# A nanobody interface on a DUF6894 protein

The surface covered by the starting nanobody is an acidic helix and a neighboring hydrophobic patch on a DUF6894 domain-containing protein from Rhizobiaceae. All structures and binding outcomes described here come from computation, not measurement.

Target sequence: MPHFYFNLVDHEGFSGGEEAYAFPDVATALVEAEIVLAEMALDGLPQGPLGRLEVEVLDEARVCVGKVSLELRRQIFP

Starting nanobody: QVQLVETGGGLVQPGGSLRLSCTASGFMFSYRRMTWYRQAPGKQRELVAVISANGSRTNYTDSVRGRFTISRDNTKNMVYLQMNSLKPEDTAVYYCNVAGYDSWGQGTQVTVSS

In silico complex, binder last:
Amino acid sequence: MPHFYFNLVDHEGFSGGEEAYAFPDVATALVEAEIVLAEMALDGLPQGPLGRLEVEVLDEARVCVGKVSLELRRQIFP
Amino acid sequence: QVQLVETGGGLVQPGGSLRLSCTASGFMFSYRRMTWYRQAPGKQRELVAVISANGSRTNYTDSVRGRFTISRDNTKNMVYLQMNSLKPEDTAVYYCNVAGYDSWGQGTQVTVSS
């Protein structure tokens, strides 16, 4: 079963990437990354250096195989 | 493969206490919200308590608020439910769960009777 690493960017900065998790394929790993991204948004809106929340999915060779992100846009109308 | 194992149930008298434990594997536990549910005979499974990924936010169903405390240890992949001031209506099988996998453990039986 292939293993994946997950690099995270949230309102507090960069984290993750140390632990590998087993998933049947990239598509399944991306679904987990999407759910994790949603949970990060509940903990705090994007305010890191990139202005977004992000989860990057890496394979066993540390090559990026997918990425999911969220940006908050605010517009005030008169 | 998601695995959830509940332990710590038992028989206690009204007013007693129990601490339930849940060991979790097969998903990104430290980054996921965890929930305790319970199911009494002949009833639907009901939410008891929820805890955020980092443990900073918790919420409870009204019937247990002030008596039960949910907590987690992300270094051990564990979730806990401290149950105080137990009542006969707390009698049920208790389950921990994570959304998105439709995977359940066997649960742990809690029985409160005099």

Residues are numbered sequentially along each chain, not by an antibody scheme. In the binder's CDR1, M28 lies against target F6, Y21, E32 and V36, and Y31 against target L8 and V36. Binder R32 forms a salt bridge with target E32 and rests on I35, while the backbone of binder R33 hydrogen-bonds to target E39. R57 in CDR2 reaches target L42 and D43, and Y101 in CDR3 hydrogen-bonds to target E32. Every mutation is in the binder, and each variant is built on and compared with the current lead, initially this design.

## CDR1 and the hydrophobic patch

M28→R with R57→Y is predicted to diminish binding. No reliable pose emerges, so the new contacts are unknown. A charge replaces methionine in a largely nonpolar site, and tyrosine cannot reproduce arginine's salt bridge to target D43. Either could be responsible.

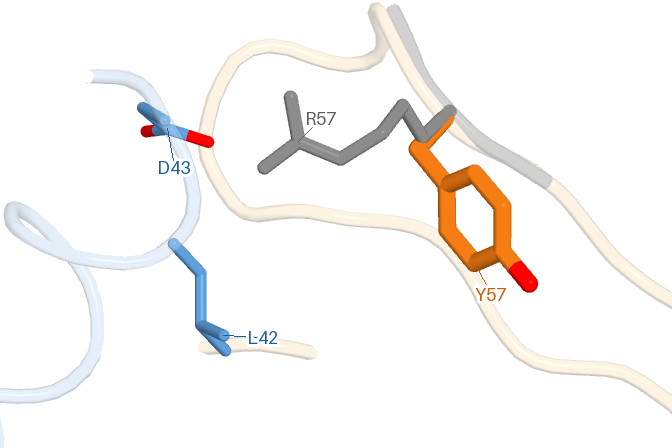
R57→Y near target L42 and D43, overlaid on the earlier pose, with the old side chain gray, the new one orange and target residues blue. Only one of the repeated predictions is pictured each time, with dashes for its possible hydrogen bonds; the text counts only contacts that most of the models share.

With M28→Y, Y31→V, R33→N and Y101→H, the modelled interaction gets weaker. Placement is again uncertain. Both binder residues covering target V36 change, along with hydrogen-bond partners of target E39 and E32, so no single cause stands out.

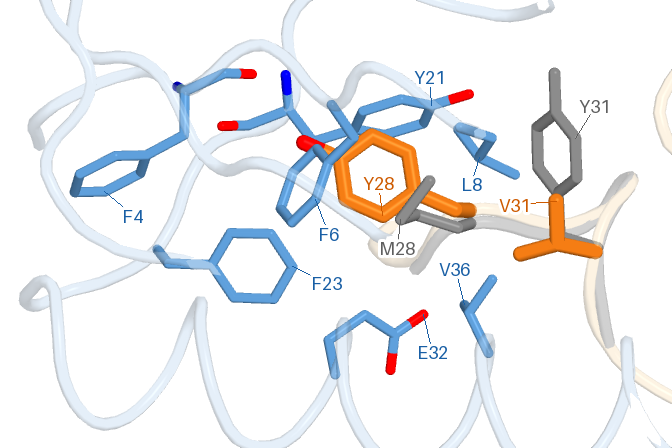
M28→Y and Y31→V, overlaid on the earlier pose, among target F6, L8, Y21 and V36.

Y31→V alone is computed to be unfavorable. This mutation suffices to leave the pose unresolved, suggesting that valine is too short to span target L8 and V36 as the tyrosine ring does.

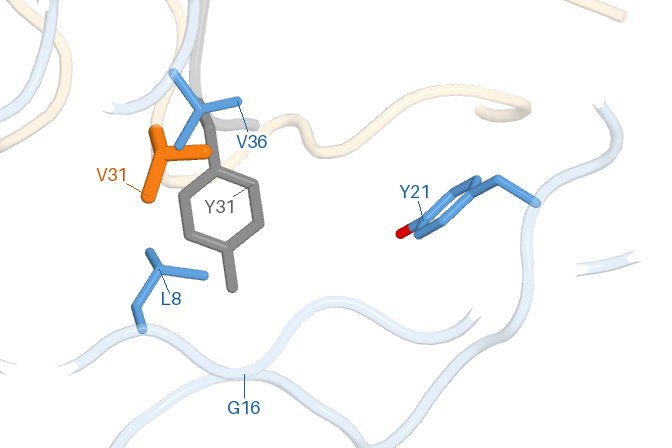
Y31→V beside target L8, G16, Y21 and V36.

Combining F27→Y, Y31→N, R32→Y and R33→S is predicted to diminish binding. The model yields no dependable arrangement. Binder F27 only grazes the target, so the likelier costs are the ring at position 31 and the salt bridge from position 32 to target E32.

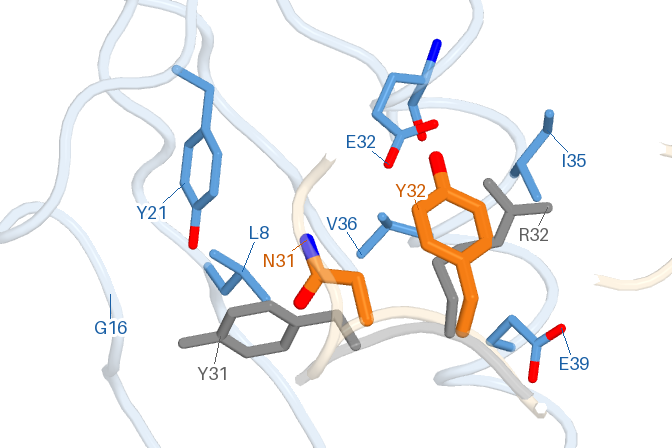
R32→Y and Y31→N, overlaid on the earlier pose, near target L8, E32, I35 and V36.

For M28→L with R32→S, the modelled interaction weakens. The binder cannot be placed with confidence. Leucine preserves methionine's nonpolar character, whereas serine has neither arginine's charge for target E32 nor its reach to I35, making it the more plausible cause. The starting design remains the current lead.

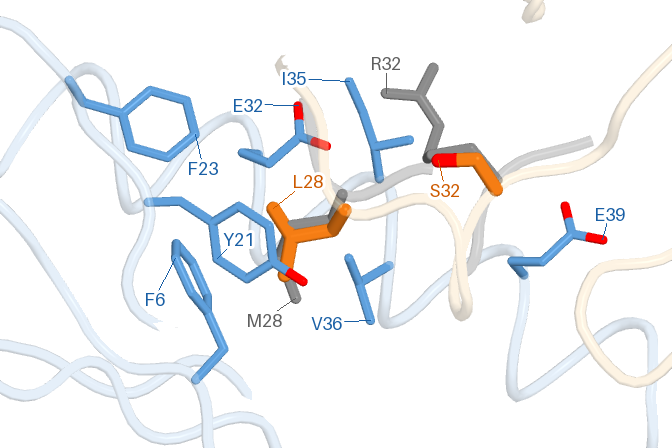
M28→L and R32→S near target F6, Y21, E32 and I35.

## CDR2 and the acidic residues around D43

N54→K with R57→K is predicted to boost binding. Binder N54 has no stable contact, but lysine there forms salt bridges with target D10 and E12, and its backbone hydrogen-bonds to D43. Binder K57 only brushes target L42 and D43, giving up arginine's salt bridge and hydrogen bond. Elsewhere, binder Y31 gains hydrogen bonds to target S15 and the G16 backbone, while the M28 backbone loses its bond to target E32. The new charge pairing probably outweighs the losses, and this variant becomes the current lead.

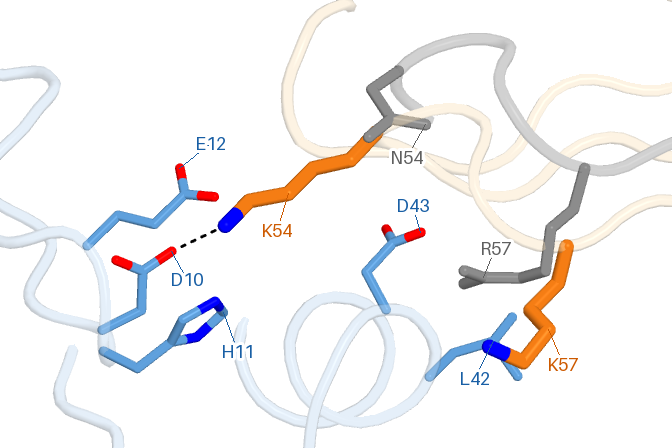
N54→K and R57→K with target D10, E12, L42 and D43.

T58→I is computed to be favorable. Neither threonine nor isoleucine makes a lasting contact with the target, so the contacts do not explain the gain. The mutation is carried forward.

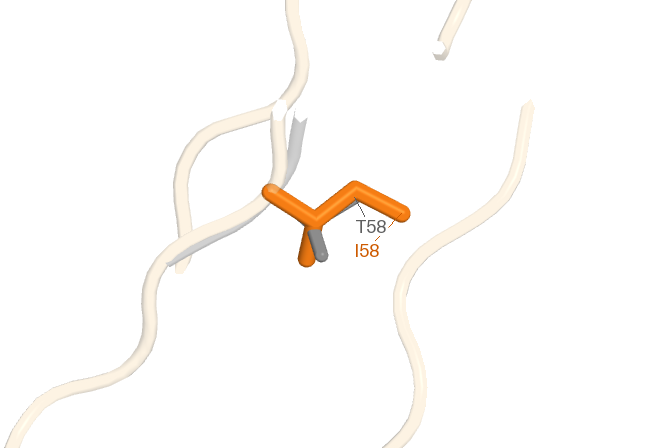
T58→I, with no target residue close enough to be drawn.

With S52→V and Y101→D, the modelled interaction gets weaker. Binder S52 touches target L42 and hydrogen-bonds to D43, whereas valine lacks a hydroxyl and scarcely meets D43. Aspartate at position 101 loses tyrosine's hydrogen bond to target E32, and binder Y31 loses its bonds to target S15 and G16. Removing donors from this acidic surface is a likely cost.

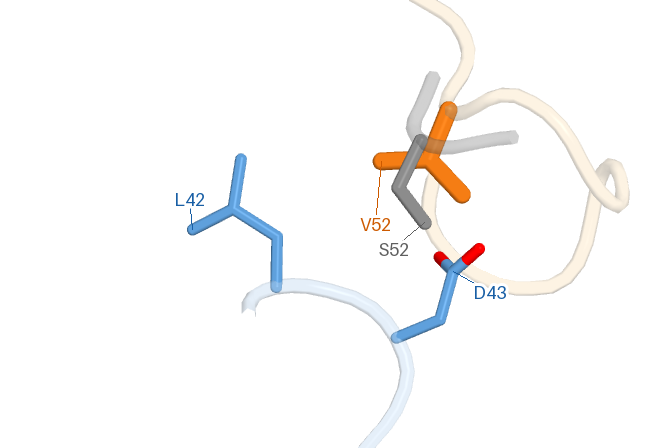
S52→V beside target L42 and D43.

F27→W with G55→Y is predicted to diminish binding sharply. Tryptophan, like phenylalanine, only skims target Y21. The new tyrosine hydrogen-bonds to target D10 and leans on D43, but the pose shifts: binder Y31 trades its bonds to target S15 and G16 for contact with F6, and binder R33 loses a salt bridge that the current lead makes with target E39. The added bulk may disturb more than it contributes.

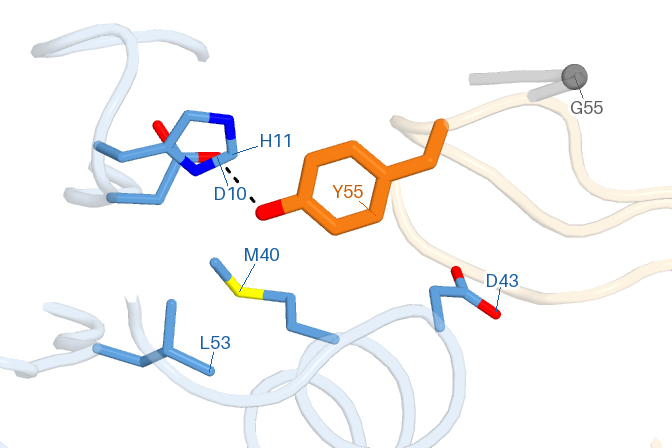
G55→Y near target D10, H11 and D43, with the old binder overlaid on the new pose.

## CDR1 and CDR2 across the helix

M28→F with S52→N is computed to be strongly unfavorable. Phenylalanine covers the same target residues as methionine, F6, Y21 and V36. Asparagine keeps the hydrogen bond to target D43 but leaves L42. Binder Y31 loses its bond to target S15, R33 its salt bridge to target E39, and the A53 backbone its bond to target D43. A rigid ring at position 28 may unsettle these contacts, although the pair does not isolate it.

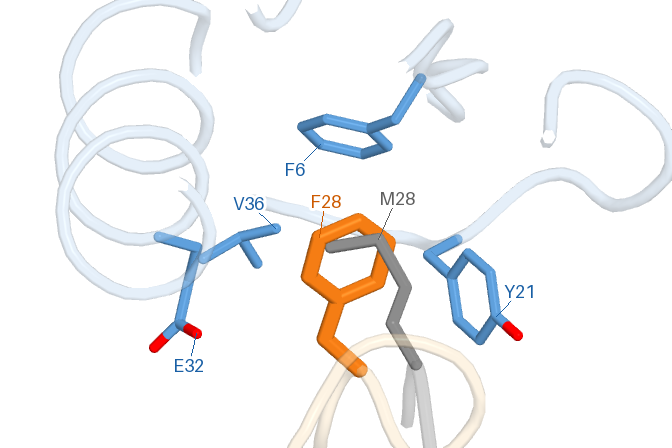
M28→F against target F6, Y21, E32 and V36.

Under F27→S and Y31→W, the modelled interaction weakens. Position 27 stays peripheral. Tryptophan spreads over target F6, L8, G16, Y21 and V36, yet lacks tyrosine's hydrogen bonds to S15 and G16, and binder R32 loses the salt bridge it makes with target E39 in the current lead. Broader coverage apparently does not replace tyrosine's particular fit.

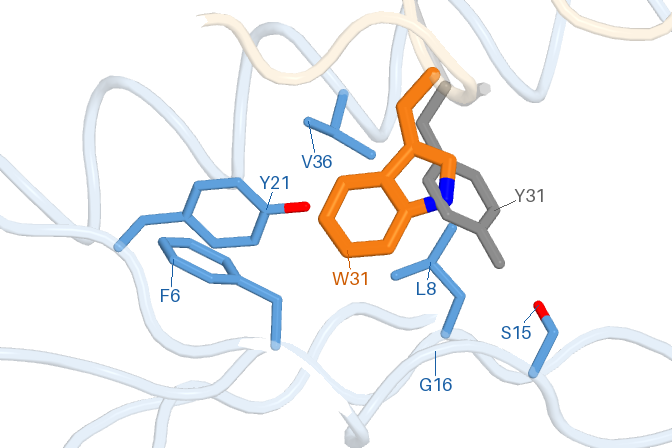
Y31→W among target F6, L8, S15, G16, Y21 and V36.

R32→E with S52→L is predicted to diminish binding greatly. No credible pose is found. Glutamate replaces an arginine that pairs with target E32 and E39, presumably turning attraction into repulsion, and leucine cannot hydrogen-bond to target D43 as serine does.

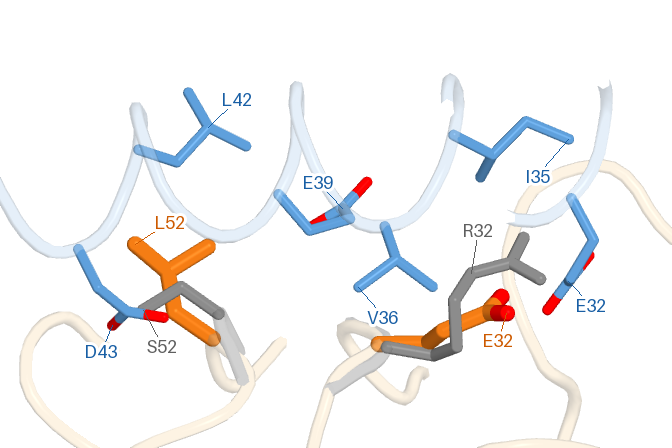
R32→E and S52→L near target E32, E39, L42 and D43.

Together, F27→Y, R32→Y, S52→G and Y101→F are computed to be unfavorable. Position 27 still contributes little contact. Tyrosine at position 32 hydrogen-bonds to target E32 and lies along I35, V36 and E39, but cannot form salt bridges. Glycine and phenylalanine give up the hydrogen bonds to target D43 and E32, respectively. These polar losses plausibly add up.

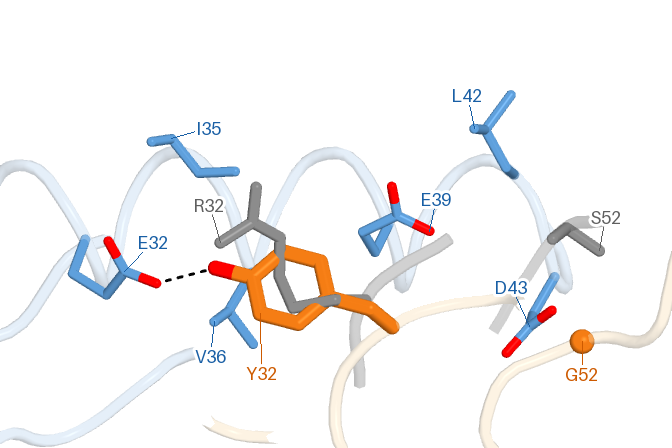
R32→Y and S52→G along target E32, I35, V36, E39, L42 and D43.

With S52→N and S56→T, the modelled interaction gets stronger. Asparagine hydrogen-bonds to target D43 and sits against it, while threonine drops the bonds that binder S56 makes there. Other hydrogen bonds are lost, including Y31's to target S15, but binder R32 gains contact with target V36, Y101 settles against target E32, and the M28 backbone regains its bond to that glutamate. A closer fit to the helix may account for the gain. The variant becomes the current lead, and suggests that M28→F was the main liability in the earlier pairing with S52→N.

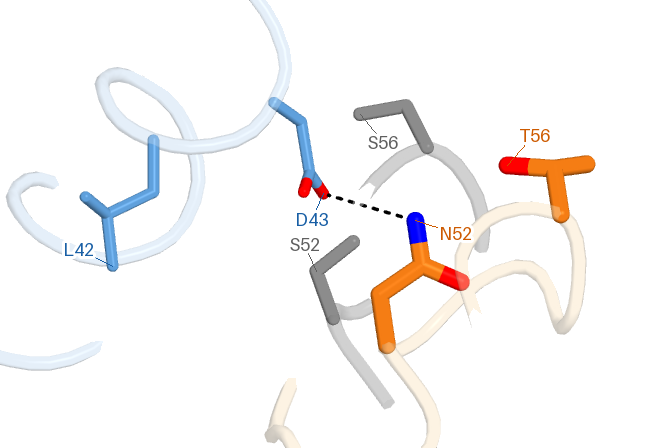
S52→N and S56→T beside target L42 and D43.

## The margins of CDR1 and CDR3

S30→E is predicted to diminish binding markedly. Serine makes no persistent contact, but glutamate brings a negative charge close to target E19. Binder R32 also loses its salt bridge to target E39 and its contact with V36, suggesting that the repulsion disturbs the neighboring loop residues.

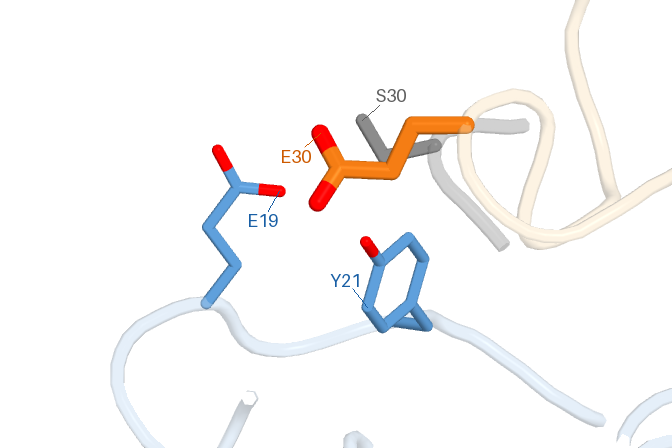
S30→E near target E19 and Y21.

The combination of M28→L, R33→D, A53→G and G100→Y is computed to be favorable. Leucine retains target F6, Y21 and V36, adds F23, and keeps the backbone bond to E32. Tyrosine at position 100 covers target V31 and I35, where glycine hardly reaches I35. Aspartate preserves the backbone bond to target E39, though its charge lies near both E39 and D43. Position 53 has no stable contact before or after. Added nonpolar contact may outweigh the repulsion, but no mutation can be credited alone. All four are kept.

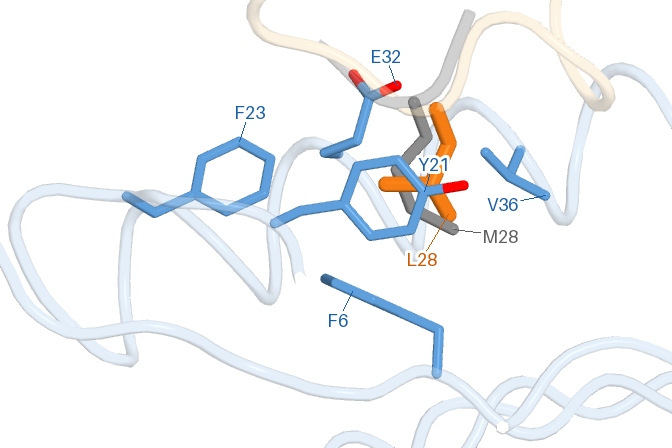
M28→L among target F6, Y21, F23, E32 and V36.

## The interface as a whole

This last variant is the best overall, with a confidently modelled interface and predicted binding far stronger than the starting design's. It carries M28→L, R33→D, S52→N, A53→G, N54→K, S56→T, R57→K, T58→I and G100→Y.

Final nanobody: QVQLVETGGGLVQPGGSLRLSCTASGFLFSYRDMTWYRQAPGKQRELVAVINGKGTKINYTDSVRGRFTISRDNTKNMVYLQMNSLKPEDTAVYYCNVAYYDSWGQGTQVTVSS

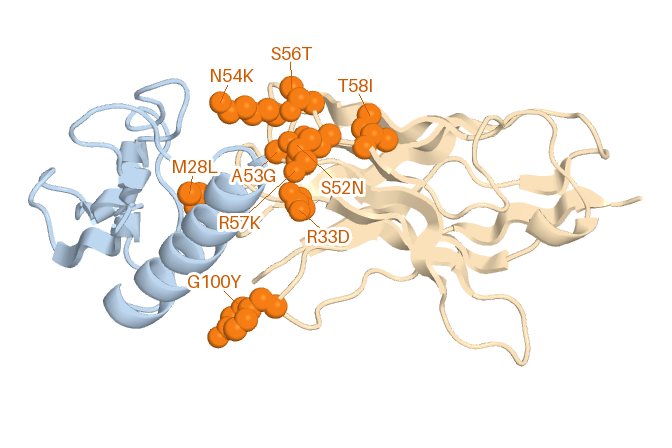
The final complex, with the target pale blue, the binder pale orange and side chains that differ from the start as orange spheres.

The predictions favor nonpolar side chains over the target's hydrophobic patch: leucine or methionine at binder position 28 for F6, Y21 and V36, and tyrosine at 31 for L8, V36 and the G16 backbone. Tyrosine at binder position 100 appears to suit target V31 and I35.

On the acidic surface, they favor positive charges and hydrogen-bond donors: arginine at binder position 32 for target E32 and E39, lysine at 54 for D10 and E12, asparagine or serine at 52 for D43, and tyrosine at 101 for E32. Binder position 33 keeps its backbone bond to target E39 even as aspartate, and isoleucine is preferred to threonine at 58 for reasons the contacts leave open.

The clearest things to avoid are glutamate at binder position 30 and shrinking Y31 to valine. Evidence from combined mutations also argues against replacing R32, removing the donors at 52 and 101, or placing aromatic rings at 28 and 55.